# A nanobody against bacterial diacylglycerol kinase

This site on bacterial diacylglycerol kinase poses a problem of mixed chemistry. Small nonpolar side chains and prolines, spread over strands and loops, lie among acidic and basic residues. A binder has to cover the nonpolar surface while leaving the nearby charges either paired or exposed to water. All structures and changes in binding described here are computational predictions, unconfirmed by measurement.

Target sequence: MSEFEQATVVASRGDGTYDAAIVEGWDIAGNANGGYLIALAARAMTDAVERPPLSITAHYLSPGKVGPVTIDVDVVRAGRRMAVVRSTVASPEHGPVMALLGTFADQPAPEDAGPSVIAAAPPELPPIEQCVPAGPPVGMNDSGFGQRVVCSYHPDDTGFRSGNPTGTAVMRGWFEFADGTDVDAFGLLVALDAFAPVCFNREEFPPSWAPTLELTAHVRESPAPGPLRCVFRSRFIQNGMFEEDGEIWDSRGVLVAQSRQLALIPKPA

Starting nanobody: QVQLQESGGGLVQAGGSLRLSCAVSGITFSDLTLYWYRQAPGKQRELVAIILFNGATVYADSAKGRFTISRDNTKNTVYLQMDNLKPEDTAVYYCNAVRGLDNYWGQGTQVTVSS

Residues are numbered sequentially along each chain, without an antibody numbering scheme. In the starting model, the binder's CDR1 hydrogen-bonds to target R13 and D19, CDR2 lies against the stretch around target A11, and CDR3 reaches target P68, T70, A90 and P92. The framework also takes part, with binder L47 against target V66 and binder D61 in a salt bridge with target R148. Each mutant is made from the current lead, initially this starting design, and compared with it.

## L32D

When L32D goes into the binder, predicted affinity for the target falls. L32 in CDR1 only grazes target R13. An aspartate might in principle pair with that arginine, but the mutant has no reliable pose to show whether it does. The leucine may matter more for the shape of its own loop, and it stays.

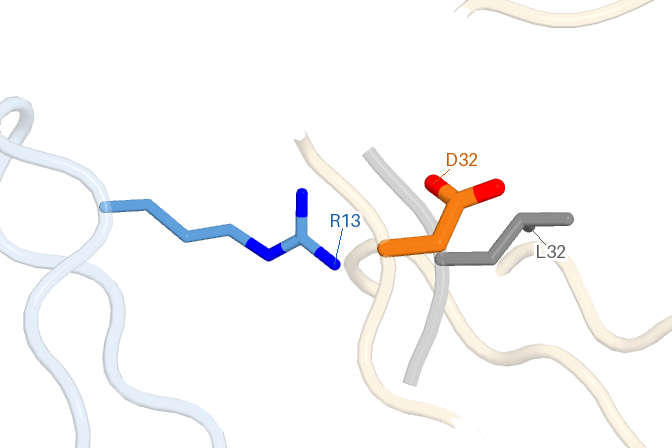
L32D beside target R13, with the old side chain in gray, the new one in orange and target residues in blue. Only one of the repeated predictions is pictured each time, with dashes for its possible hydrogen bonds; some don't hold up in repeat predictions, and the text doesn't count them.

## N54T

With N54T in place, the current lead is expected to remain the better binder. N54 in CDR2 makes only marginal contact with target A11, and the mutant cannot be placed with confidence, so the contacts do not explain the loss. Asparagine tolerates turn conformations that β-branched threonine disfavors, which could matter in this loop.

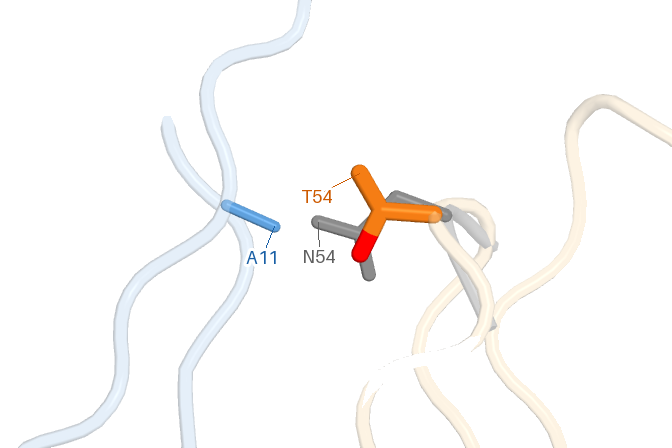
N54T near target A11.

## Y35E

The Y35E mutant's predicted affinity drops sharply. Binder Y35, in CDR1, rests against target P68, and aromatic faces are good partners for proline rings. Glutamate removes that face and brings a charge to a nonpolar contact, which probably accounts for the loss, although the mutant's pose is uncertain.

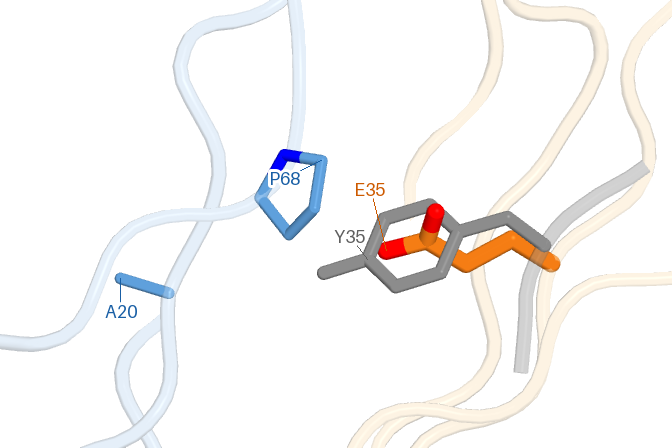
Y35E with target A20 and P68.

## F53W

If you make F53W, computed binding goes down steeply. F53 in CDR2 lies against target A11, S12, R13 and D19. Tryptophan keeps the aromatic character, but its larger double ring may not fit among these residues. No dependable pose emerges to confirm a clash, and phenylalanine is retained.

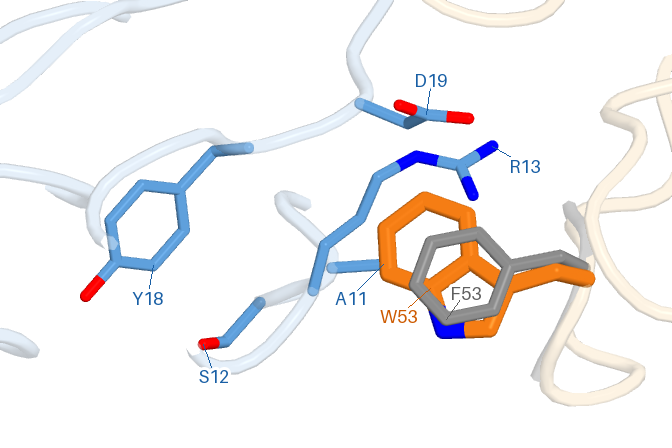
F53W, with the mutant laid onto the earlier design's pose, beside target A11, S12, R13, Y18 and D19.

## A56R

With A56R, the modelled association deteriorates badly. A56 in CDR2 just brushes target V9. The mutant's position on the target is unresolved, but a plausible reading is that a long, charged side chain is hard to accommodate beside this nonpolar residue, where a methyl group sits easily.

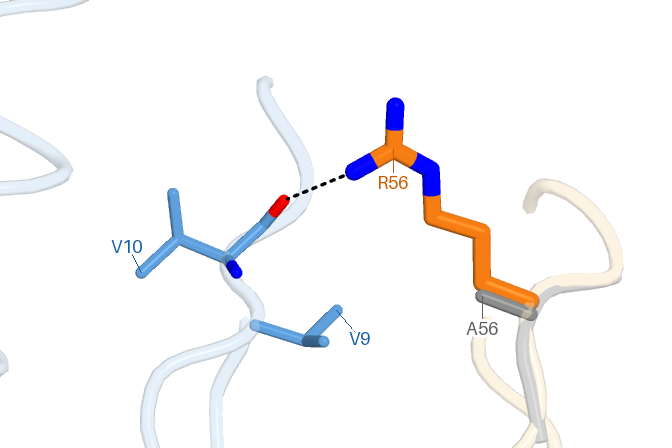
A56R near target V9 and V10.

## L52I

Putting L52I into the binder lowers its predicted affinity. L52 in CDR2 is in contact with target A11, whereas the isoleucine mutant yields no trustworthy pose. The two side chains have the same size and similar hydrophobicity, so shape is the likely issue: branching nearer the backbone may pull bulk away from the target surface.

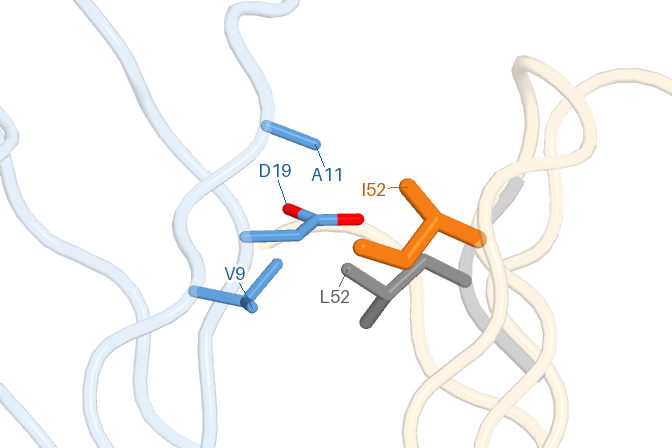
L52I with target V9, A11 and D19.

## F53M

If F53M goes ahead, the current lead is predicted to bind better than the mutant. Methionine is nonpolar but flexible, and lacks the flat face that binder F53 presents to target A11, S12, R13 and D19. The new pose is uncertain. Taken with F53W, the result suggests that this spot is selective for both size and shape.

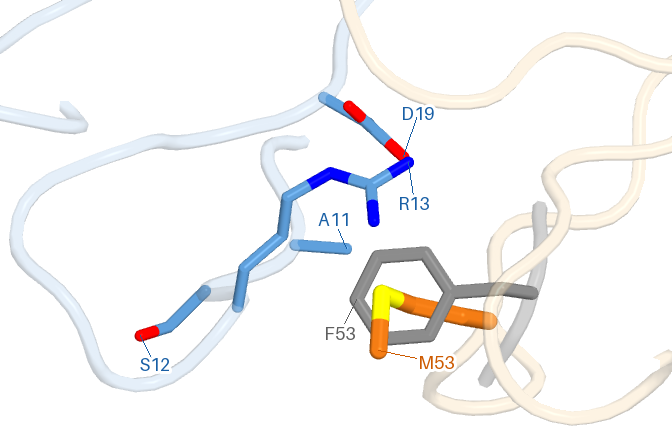
F53M among target A11, S12, R13 and D19.

## L101F

The L101F mutant's computed affinity decreases. L101 in CDR3 nestles against target A90 and P92. Although aromatic rings often suit proline, a rigid phenyl group may be too broad for the space that leucine fills here. That remains an inference, since the mutant does not settle into a credible pose.

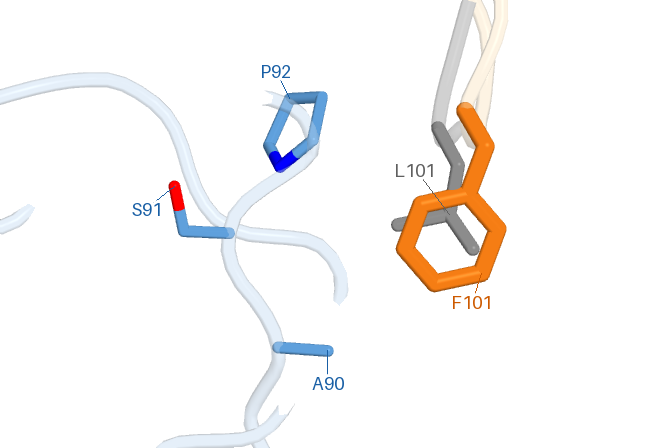
L101F beside target A90, S91 and P92.

## G100H

If you make G100H, predicted binding stays about where it is. G100 in CDR3 hydrogen-bonds through its backbone to target T70, and histidine keeps the same bond. There seems to be room for a side chain, but this one adds no evident interaction. The current lead keeps its glycine.

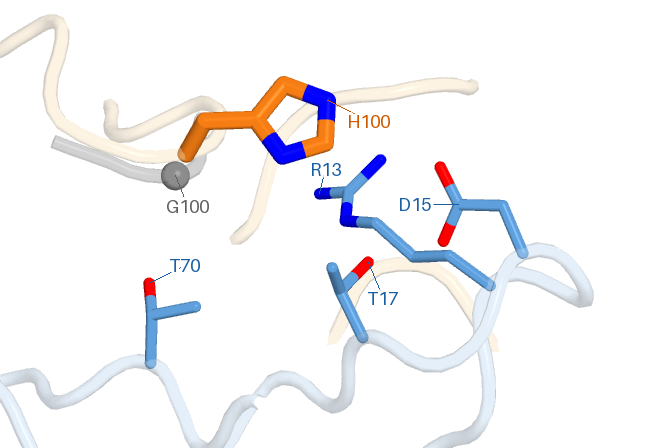
G100H with target R13, D15, T17 and T70.

## L52F

With L52F, the modelled association improves greatly. Where binder L52 meets only target A11, phenylalanine extends over V9, A11, D19 and A20. Nearby, binder V58 trades its contact with target V23 for one with V9. The broad ring probably covers a mostly nonpolar patch that leucine leaves partly open and that isoleucine is poorly shaped to reach. This mutant becomes the current lead.

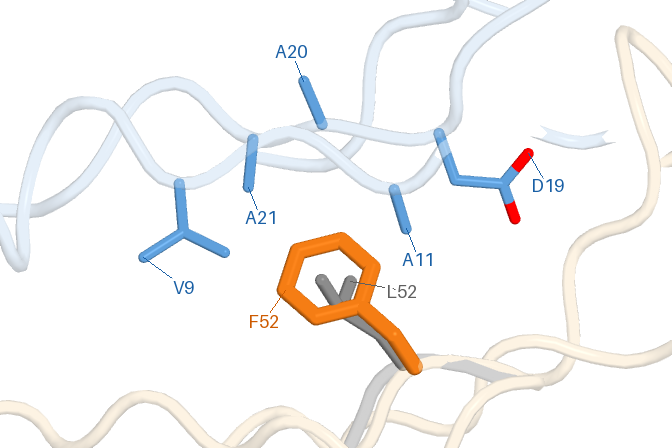
L52F against target V9, A11, D19, A20 and A21.

## T33S

When you put T33S into the new lead, predicted affinity rises. Threonine and serine at this CDR1 position both hydrogen-bond to target D19, so the contacts alone do not explain the gain. Losing the methyl group may relieve crowding or let the hydroxyl approach the carboxylate more comfortably. T33S is carried forward with L52F.

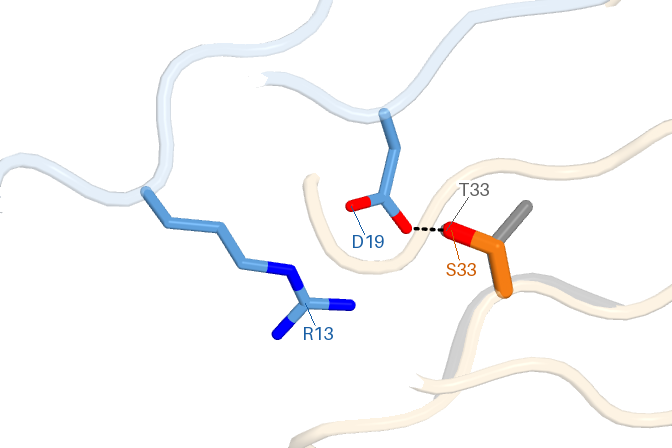
T33S near target R13 and D19.

## G100R

G100R is expected to roughly match the current lead as a binder. In this lead, binder G100 only skims target T70 and P92. Arginine reaches out to lie against target T17, hydrogen-bond to it and form a salt bridge with target D72. The cost of desolvating and ordering a long, charged side chain may cancel those gains, and the replacement is not kept.

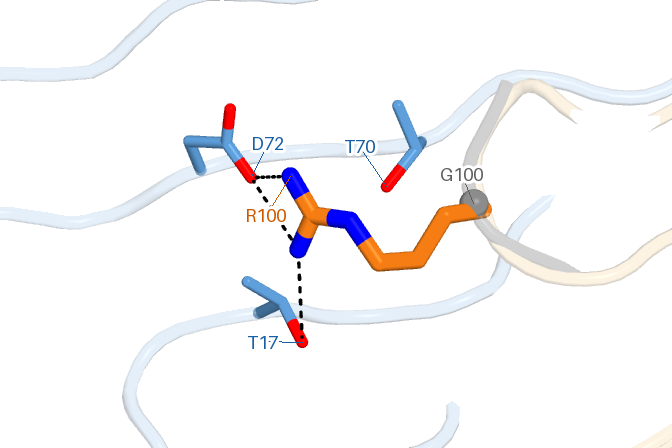
G100R with target T17, T70 and D72.

## Y35F

The Y35F mutant's predicted affinity is essentially maintained. Phenylalanine preserves the binder's contact with target P68 and also touches target A21. Set beside Y35E, this suggests that the ring does the useful work and the hydroxyl is dispensable. With no clear advantage to the change, tyrosine stays.

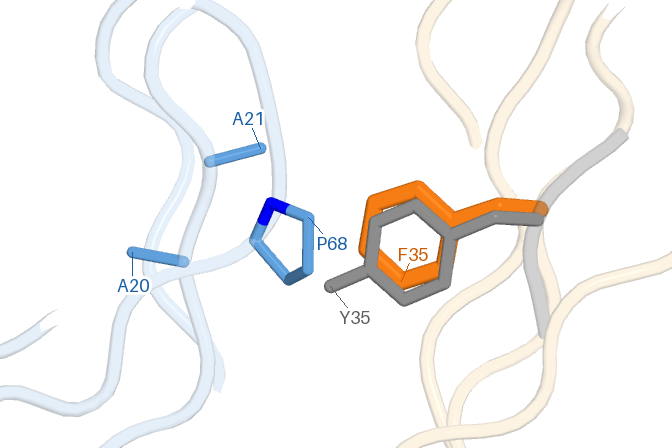
Y35F beside target A20, A21 and P68.

## F53Y

If you make F53Y, computed binding goes down. Tyrosine retains binder F53's contacts with target A11, S12, R13 and D19, and adds a hydrogen bond to the backbone of S12. That bond may not repay the cost of stripping water from the hydroxyl or shifting the ring to accommodate it. Phenylalanine remains preferred over tryptophan, methionine and tyrosine alike.

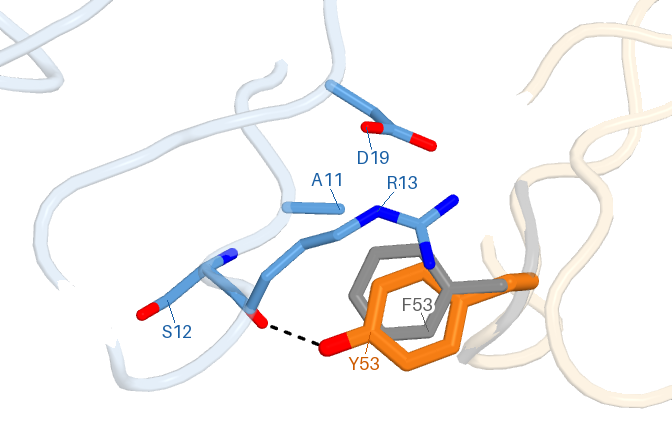
F53Y among target A11, S12, R13 and D19.

## V98L

With V98L, the predicted association weakens greatly. V98 in CDR3 sits against target P68; leucine reaches both P68 and P92, and binder G100 regains its backbone hydrogen bond to target T70. However, binder L47 loses target V66, binder L101 loses T70, and binder N103 loses P92. The longer side chain appears to wedge its neighbors off the surface, so valine stays.

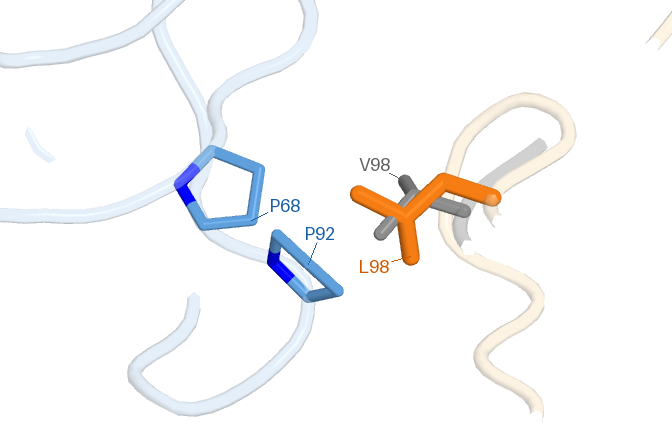
V98L with target P68 and P92.

## N103S

Putting N103S into the binder raises its predicted affinity. Both asparagine and serine at this CDR3 position touch target P92, and the differences appear in the framework. Binder L47 gains a backbone hydrogen bond to target E24, while binder E46 no longer sits close to that same acidic residue. The smaller side chain may allow the nanobody to settle slightly differently and ease the repulsion. N103S joins the current lead.

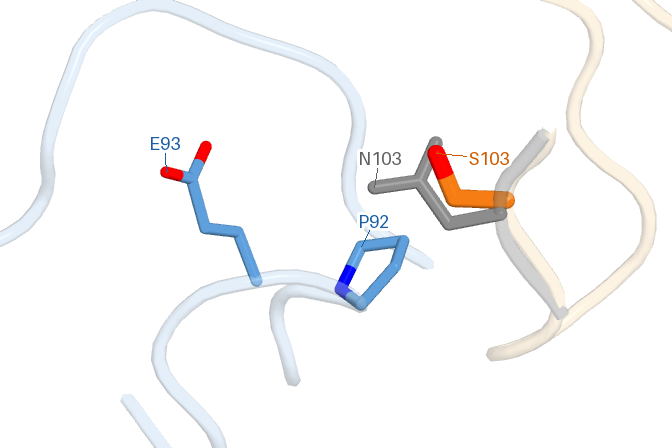
N103S near target P92 and E93.

## F52M

If F52M goes ahead, the current lead is expected to stay the stronger binder. Methionine at this CDR2 position still meets target A11, D19 and A20 but no longer reaches V9, and binder L47 loses its backbone hydrogen bond to target E24. As with leucine and isoleucine, a nonaromatic chain seems to cover this patch less well than the ring. Phenylalanine is kept.

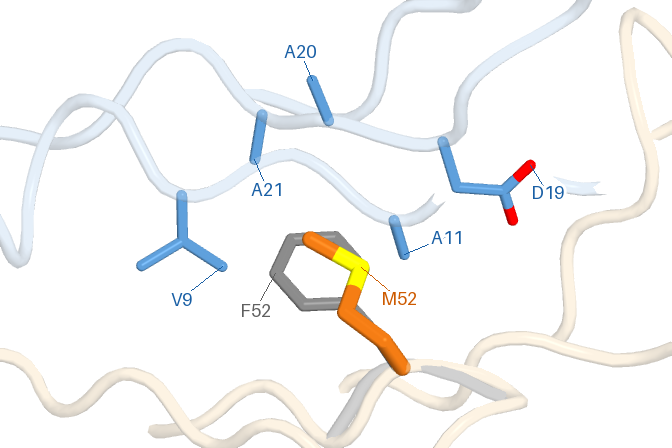
F52M with target V9, A11, D19, A20 and A21.

## The resulting design

The best design overall is T33S+L52F+N103S. It is predicted to bind far better than the starting nanobody, and its interface is modelled with confidence.

Final sequence: QVQLQESGGGLVQAGGSLRLSCAVSGITFSDLSLYWYRQAPGKQRELVAIIFFNGATVYADSAKGRFTISRDNTKNTVYLQMDNLKPEDTAVYYCNAVRGLDSYWGQGTQVTVSS

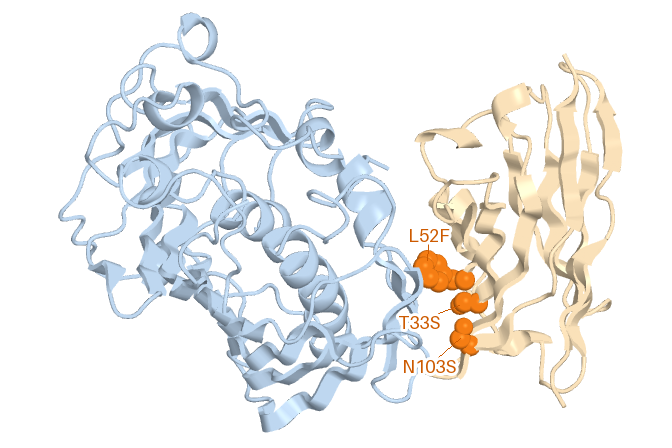
The whole final complex, with the target in pale blue, the binder in pale orange and the side chains that differ from the start as orange spheres.

## What this target wants from a binder

The predictions favor a pair of phenylalanines in CDR2: binder F52 across target V9, A11, D19 and A20, and binder F53 against target A11, S12, R13 and D19. They also favor an aromatic ring, tyrosine or phenylalanine, at binder position 35 over target P68. In CDR3 the preference is for aliphatic side chains no larger than those already present, with binder V98 on target P68 and binder L101 on target T70, A90 and P92. Serine is favored at binder position 33, where it hydrogen-bonds to target D19, and at 103, beside target P92.

The final model also has backbone hydrogen bonds from binder D31 to target R13 and from binder L47 to target E24, and salt bridges from binder R45 to target E93 and from binder D61 to target R148. Binder R99 lies near the like charge of target R13. No mutant tests these binder residues directly, so their individual effects are unknown.

The predictions argue against extra bulk at binder positions 53, 98 and 101, against nonaromatic side chains at 52 and 53, and against the charges tried at 32, 35 and 56. Even lightly contacting residues such as binder L32, N54 and A56 seem best left alone, while position 100 accepts histidine or arginine without benefit. On this surface, the predictions favor a close fit to the nonpolar patches over added hydrogen bonds or salt bridges from new side chains.